The target is a DUF402 domain-containing protein.

Target sequence: MSGSTDPSDNSEWRLLRVQAGERLLWLCVVNPELWTYVYIPDSGRFHLNKGVFVDYVWDGELTYVPIDVQEARDLIAARVGALPPAITSDQRRRYLSDEQLDTEVAFTHVERASRERDAKPES

Starting minibinder sequence: LNGLSARELIARTRARFGGDPEVAHILNAFQRAVDRDAEKDPEAMRLIVAVLKRMYRQLSRKARRARQ

The predicted pose of the binder on its target:
């Protein structure tokens, strides 16, 4: 089972479903510099998340499953990642004040990366 | 590794293991995170330090086994 183009992972935008075991946690996008953003339905945008970033880049405990843009839109419609209603105003501010990434911009990058992979068939 | 800052851990890991492009790429990402948030987000810095220590130890153990 190959690590799915590990050398090209460094230059690509990736969409991922993040799970703890079988429990679905987040929709996530990783840019070519390994910055890791988590979608928060409350803002409608992806937000930089350093906890997920450190788990993703080195032997973390969560499971990251590659997905395409259609599945990501389904997760958005299902409100995956919605903030708990009981969090404090300070916690909400912190989640929403991290660096943001526009959702359609992220999807454009991911689709471009996918087209570039498809345009270079190795046969 | 006890008592080293994130920057010191990055420098040590790069000096020993930075010849591996994947390691260098990860360390560059850690460096950018540290440069952005070192004073602003102490919880994030603690997480980064913990992961850097684990990374260094795992890479060291792998390198030791490869010599044997």
């Amino acid at each position: 089972m190959s690590g799915s183009t590990d050398p090209s992972d460094n230059s690509e935008w990736r969409l991922l479903r993040v799970q703890a075991g079988e429990r679905l946690l987040w929709l996530c996008v990783v840019n070519p510099e390994l910055w890791t953003y988590v979608y928060i339905p409350d803002s409608g945008r992806f937000h930089l998340n350093k906890g997920v970033f450190v788990d993703y880049v080195w032997d973390g405990e969560l499971t990251y499953v590659p997905i395409d843009v259609q599945e990501a839109r389904d997760l958005i419609a299902a409100r995956v990642g919605a903030l708990p209603p009981a969090i404090t105003s300070d916690q909400r501010r912190r989640y929403l004040s991290d660096e943001q990434l526009d959702t359609e911009v992220a999807f454009t990058h991911v689709e471009r990366a996918s087209r570039e992979r498809d345009a270079k068939p190795e046969s | 590794l006890n008592g080293l800052s994130a920057r010191e851990l990055i420098a040590r890991t790069r000096a020993r293991f930075g010849g591996d492009p994947e390691v260098a790429h990860i360390l560059n990402a850690f460096q950018r995170a540290v440069d952005r948030d070192a004073e602003k987000d102490p919880e994030a810095m603690r997480l980064i330090v913990a992961v850097l220590k684990r990374m260094y130890r795992q890479l060291s153990r792998k390198a030791r086994r490869a010599r044997q």

Every structure and effect described here is predicted by computer rather than measured.

Does the binder with H25R and R32S hold the target less or more avidly than the starting design? Less avidly, by prediction. In the binder's second helix, H25 rests against target N10 and L34 and hydrogen-bonds to the backbone of P32; arginine keeps only L34. Serine at 32 still meets target W35 but loses the salt bridge to E33. Either loss could matter, and the start remains the working design.

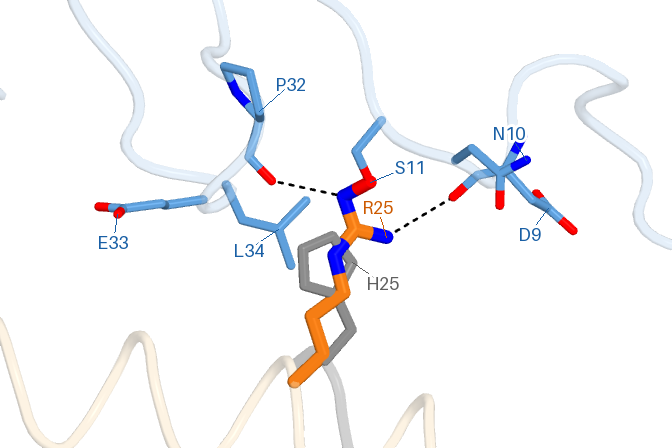
H25R near target N10, P32 and L34, with the old side chain gray, the new one orange and target residues blue. Only one of the repeated predictions is pictured each time, with dashes for its possible hydrogen bonds; only those that persist from model to model count as bonds in the text.

How would you characterise the effect of H25R and R32S together with R36E? Very unfavourable: predicted binding suffers greatly, and the binder cannot be placed reliably. The extra substitution replaces an arginine that lies against target W35 and pairs with E99. Reversing that charge plausibly adds repulsion to an already weakened interface.

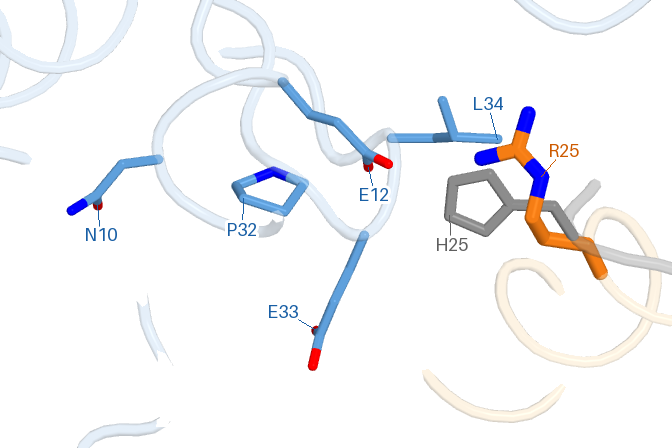
H25R beside target N10, E12, P32 and L34.

What do you predict for target engagement with F30L and K62R? Probably stronger engagement. Leucine at binder position 30 keeps target F53 but gives up V57. In the third helix, R62 reaches target W58 where lysine had no steady partner, and binder Q58 also settles against that tryptophan. Better coverage of its ring may explain the gain. Both substitutions enter the working design.

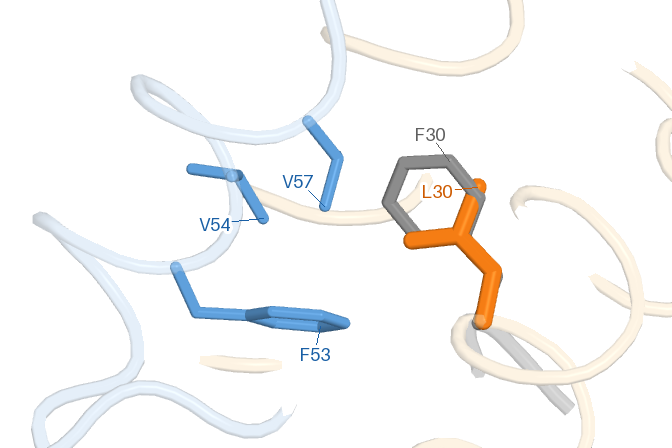
F30L beside target F53, V54 and V57.

Would a variant with A29L and R62A bind less or more avidly than the working design? Far less avidly, the prediction says, with no dependable bound arrangement. Binder A29 sits against target L34 and F53, where leucine may not fit, while alanine at 62 probably cannot reach target W58.

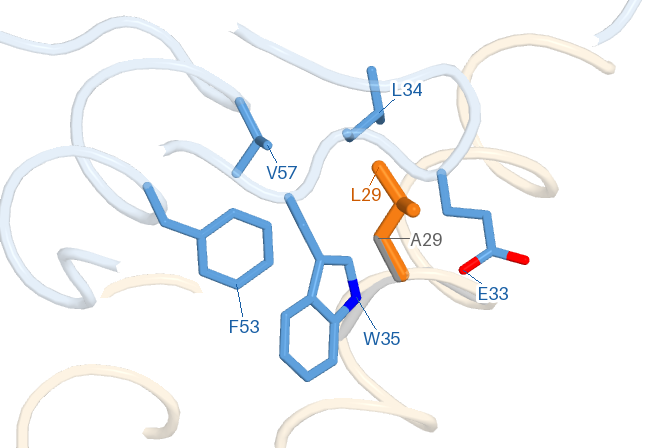
A29L laid onto the earlier design's pose, near target L34, W35 and F53.

What effect do L47R and I48M have on binding? A strongly unfavourable one in the model, which leaves the binder's position uncertain. In the third helix, L47 leans on target V54, while binder I48 only grazes it. A charge against that nonpolar residue could be costly, although the methionine may contribute too.

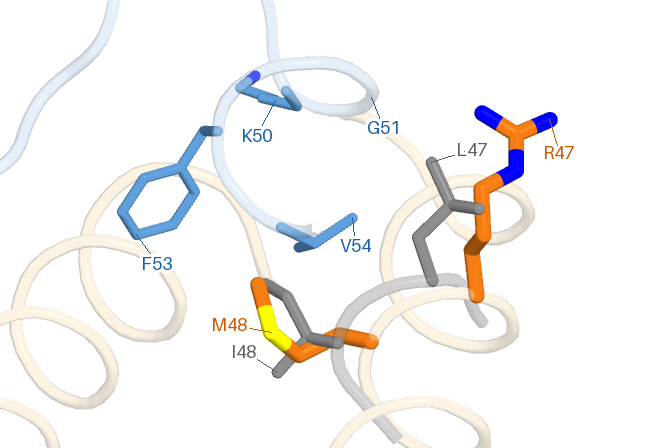
L47R and I48M overlaid on the earlier pose, near target K50, F53 and V54.

What follows for engagement from M55I and Q58V? Probably much weaker engagement, with no trustworthy complex to inspect. Both original binder residues lie against target W58, and the glutamine hydrogen-bonds to target W58 and D59. Valine's side chain cannot make those bonds, and both replacements branch close to the backbone, which generally suits helices less well.

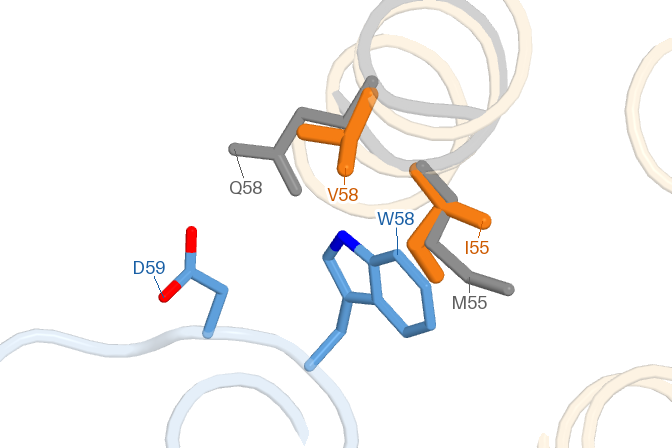
M55I and Q58V overlaid on the earlier pose, beside target W58 and D59.

Can you tell me whether R54K with R67A binds less or more avidly? More avidly, as computed. Binder R54 hydrogen-bonds to the backbone of target W58; lysine instead lies along target W58 and D59 and bonds to the latter's backbone. Binder R32 also gains a bond to the backbone of target E33. Position 67 has no steady contact either way, so the lysine is the likelier cause, though it is not tested alone. Both are carried forward.

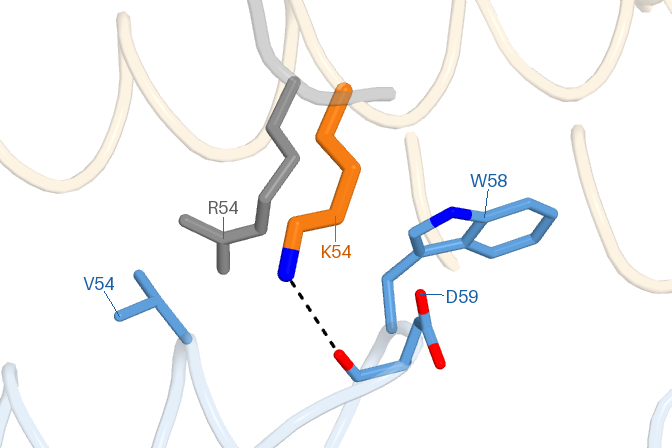
R54K beside target V54, W58 and D59.

How would you describe the effect of A29M and L30F? Very unfavourable: modelled binding drops sharply, and no clear placement emerges. L30F restores a phenylalanine that the starting binder accommodates, so suspicion falls on methionine, which may crowd target L34 and F53 where alanine fits.

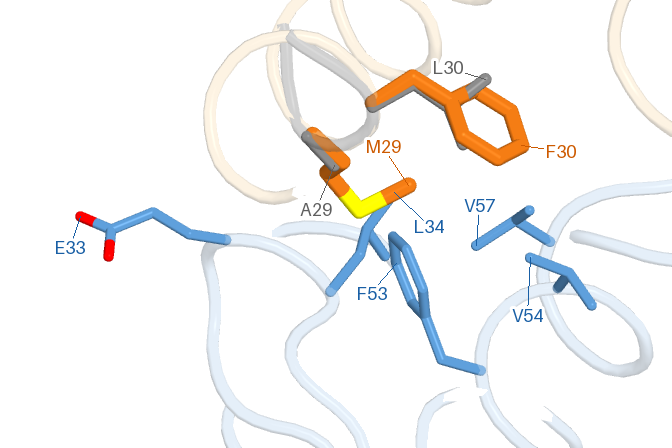
A29M and L30F overlaid on the earlier pose, near target L34, F53 and V57.

What would you expect of E22D, R36Y and A44F? Probably stronger engagement. Tyrosine at 36 gives up the salt bridge to target E99 but keeps W35 and adds L48. Phenylalanine at 44 touches target F53 as well as the K50 that alanine reached, and binder A33 now nestles against target W35 and F53. Binder D22 only brushes target D6, P7 and N10. Broader nonpolar packing seems to outweigh the lost charge pair, and all three join the working design.

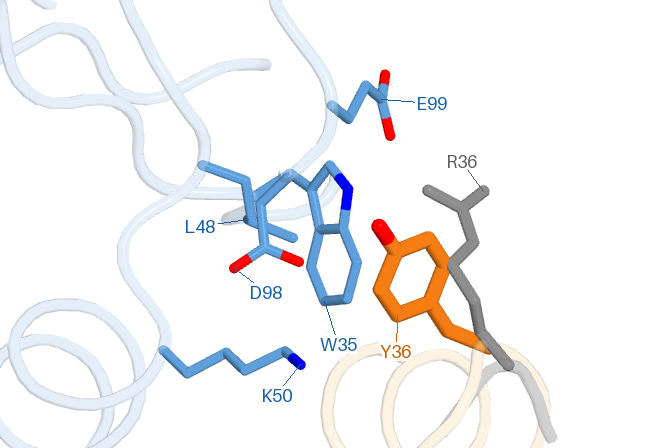
R36Y among target W35, L48, K50 and E99.

Is binding less or more avid with A29L and F44V? Far less avid, by prediction, and the binder finds no convincing position. Leucine again may be too large beside target L34 and F53, while valine is probably too short to span target K50 and F53 as phenylalanine does.

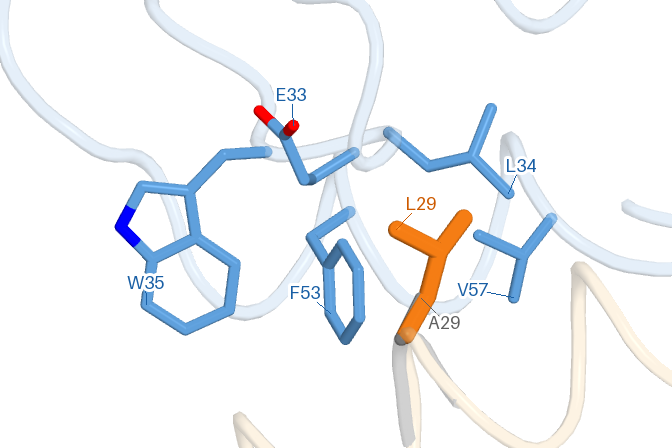
A29L overlaid on the earlier pose, beside target L34, F53 and V57.

How do F44Y and R62F affect binding? Unfavourably: predicted binding suffers. Tyrosine at 44 retains target K50 and F53, but phenylalanine at 62 loses steady contact with target W58. Elsewhere, binder A33 parts from target W35 and F53, and binder Y36 from target L48. This suggests a shift in how the binder sits, which either substitution might cause.

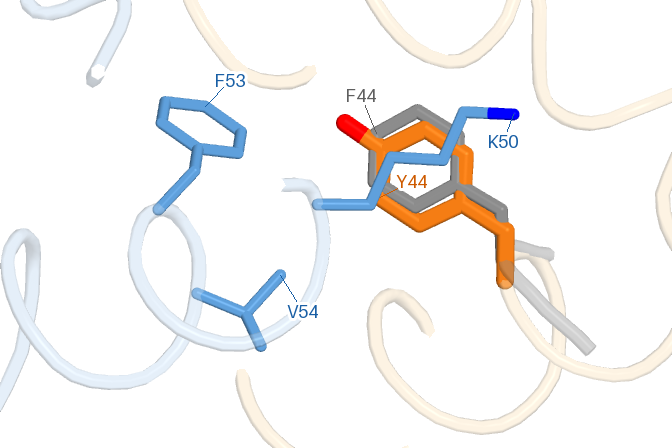
F44Y beside target K50, F53 and V54.

What happens to engagement with F44Q and R62D? It probably becomes much weaker, and the bound geometry is unresolved. Glutamine removes the aromatic ring that meets target K50 and F53. Aspartate puts a short, negative side chain where a long, positive one lies against target W58, so two separate patches may suffer together.

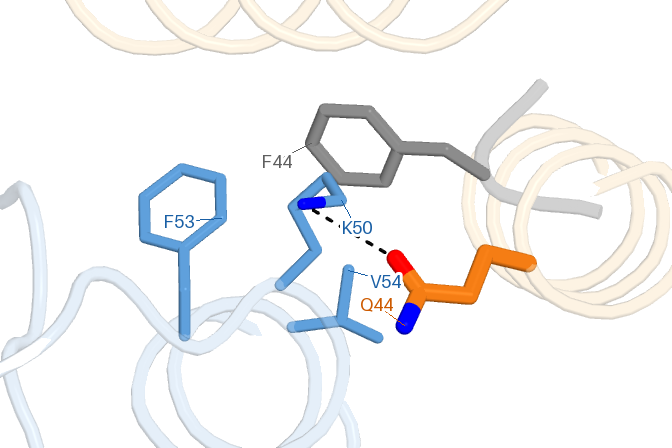
F44Q beside target K50, F53 and V54.

Does a variant carrying R32I, L47E and L59F bind less or more avidly? Much less avidly in the model, with no reliable docking. The original binder residues touch target E33, V54 and W58, respectively. Glutamate at 47 is a reasonable suspect, since it again sets a charge against valine, but the three effects cannot be separated.

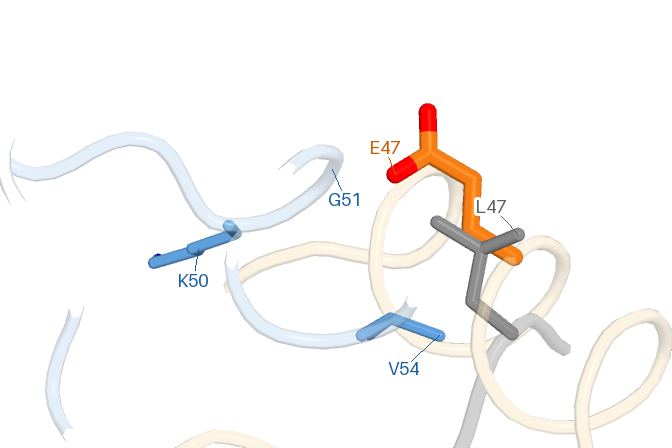
L47E near target K50, G51 and V54.

How would you judge I26W with M55I? Strongly unfavourable: computed binding falls steeply, leaving no credible placement. Binder I26 fits against target V57 and W58, and binder M55 meets the same tryptophan. A bulky ring at 26 may overfill this space, while isoleucine at 55 lacks methionine's flexible reach.

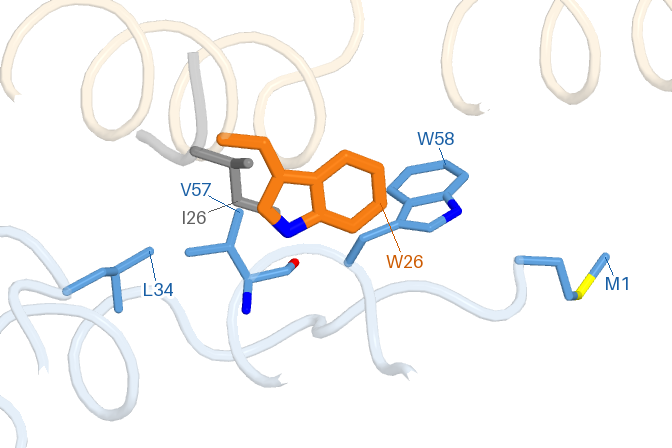
I26W near target L34, V57 and W58.

What consequence do you foresee for V51Y, K54T and R62A? Probably far weaker engagement, with the complex too uncertain to read. All three binder positions contact target W58. Tyrosine may be too large where valine sits between target V54 and W58, threonine cannot keep the lysine's salt bridge to target D59, and alanine removes most of the side chain at 62.

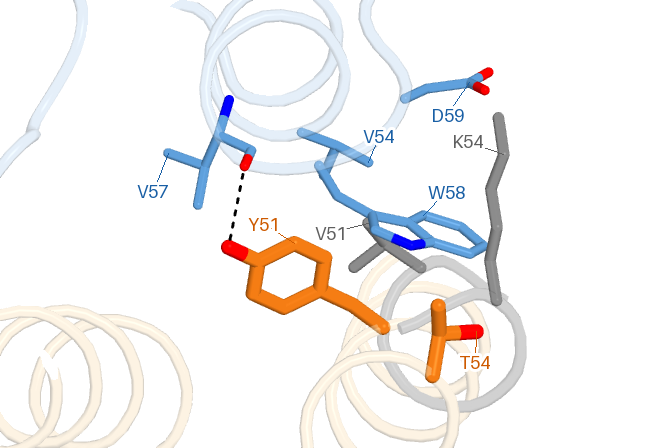
V51Y and K54T beside target V54, W58 and D59.

Would M55Y with R62A bind less or more avidly? Far less avidly is the prediction, and no settled arrangement appears. Both substitutions alter binder residues that flank target W58. Tyrosine may crowd it on one side while alanine uncovers it on another.

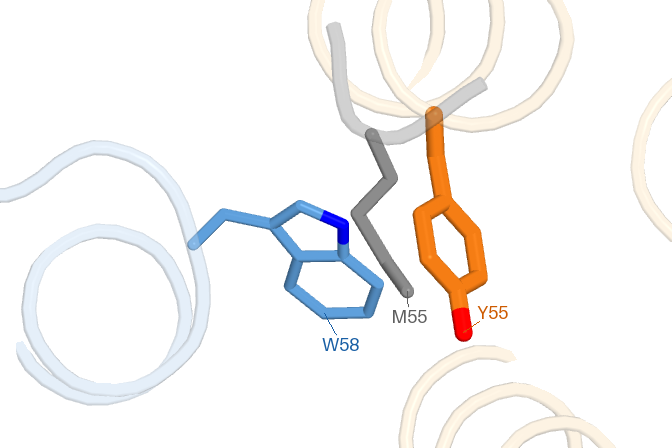
M55Y beside target W58.

How would you characterise K54R with Q58K? Neutral: predicted binding is about the same. Arginine at 54 only skims target W58 and loses D59, but lysine at 58 touches both and takes over the salt bridge. Binder D41 gains a pairing with target R94, while binder V51 loses target V54 and binder R62 loses target W58. Gains and losses appear to cancel, and the working design stays unchanged.

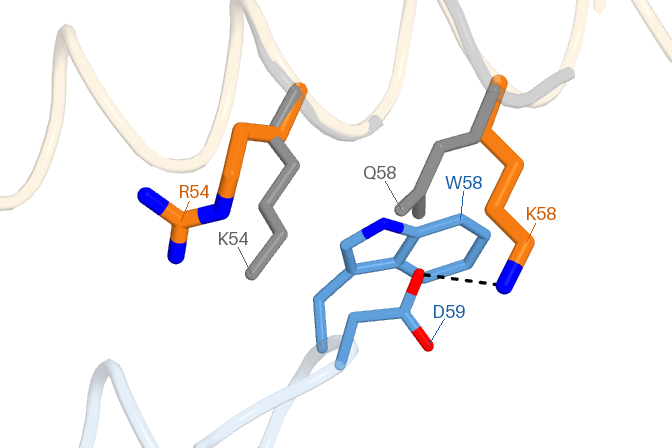
K54R and Q58K beside target W58 and D59.

What do you predict for H25R with Y36E? Probably weaker engagement. Arginine at 25 keeps target L34 but loses histidine's hydrogen bonds to the backbone of target N10 and P32, and approaches the like charge of target R14. Glutamate at 36 has no steady contact where tyrosine covers target W35 and L48. Binder R32 trades target E33 for W35, and binder A33 loses target F53.

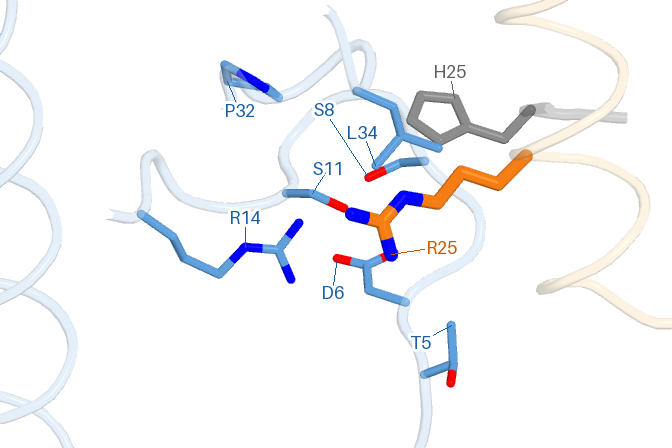
H25R near target R14, P32 and L34.

The best design overall carries E22D, F30L, R36Y, A44F, R54K, K62R and R67A, and is predicted to bind far better than the start.

Its sequence: LNGLSARELIARTRARFGGDPDVAHILNALQRAVDYDAEKDPEFMRLIVAVLKKMYRQLSRRARRAAQ

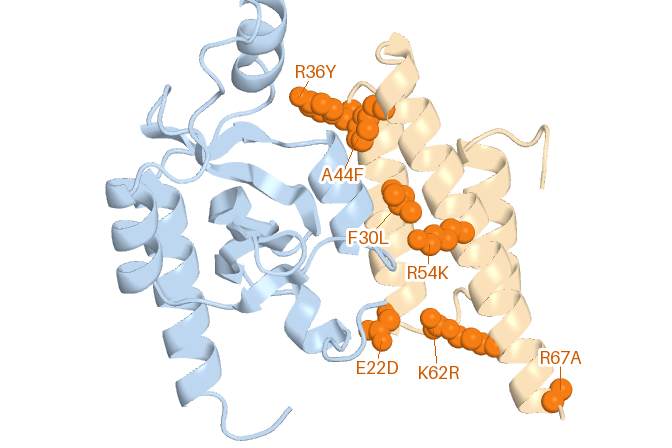
The whole final complex, with the target pale blue, the binder pale orange and side chains that differ from the start as orange spheres.

What, then, does this target want from a binder? The predictions favour close packing around two patches. At target L34, W35, L48 and F53, they favour small binder residues at 29 and 33 and leucine at 30, flanked by tyrosine at 36 and phenylalanine at 44. Around target V54, V57 and especially W58, they favour the binder's nonpolar I26, L47, V51, M55 and L59, with arginine at 62 reaching the ring.

Polar contacts border these patches. Binder H25 bonds to the target backbone, binder D41 pairs with target K50, and binder K54 and Q58 engage target D59, although the lysine can apparently serve from either position.

The predictions disfavour added bulk at binder positions 26, 29 and 51, charge at 47, arginine at 25, glutamate at 36, and replacing F44, M55 or R62 with the residues tried. Because the substitutions come in groups, these preferences are inferences, best supported where the same position recurs across variants.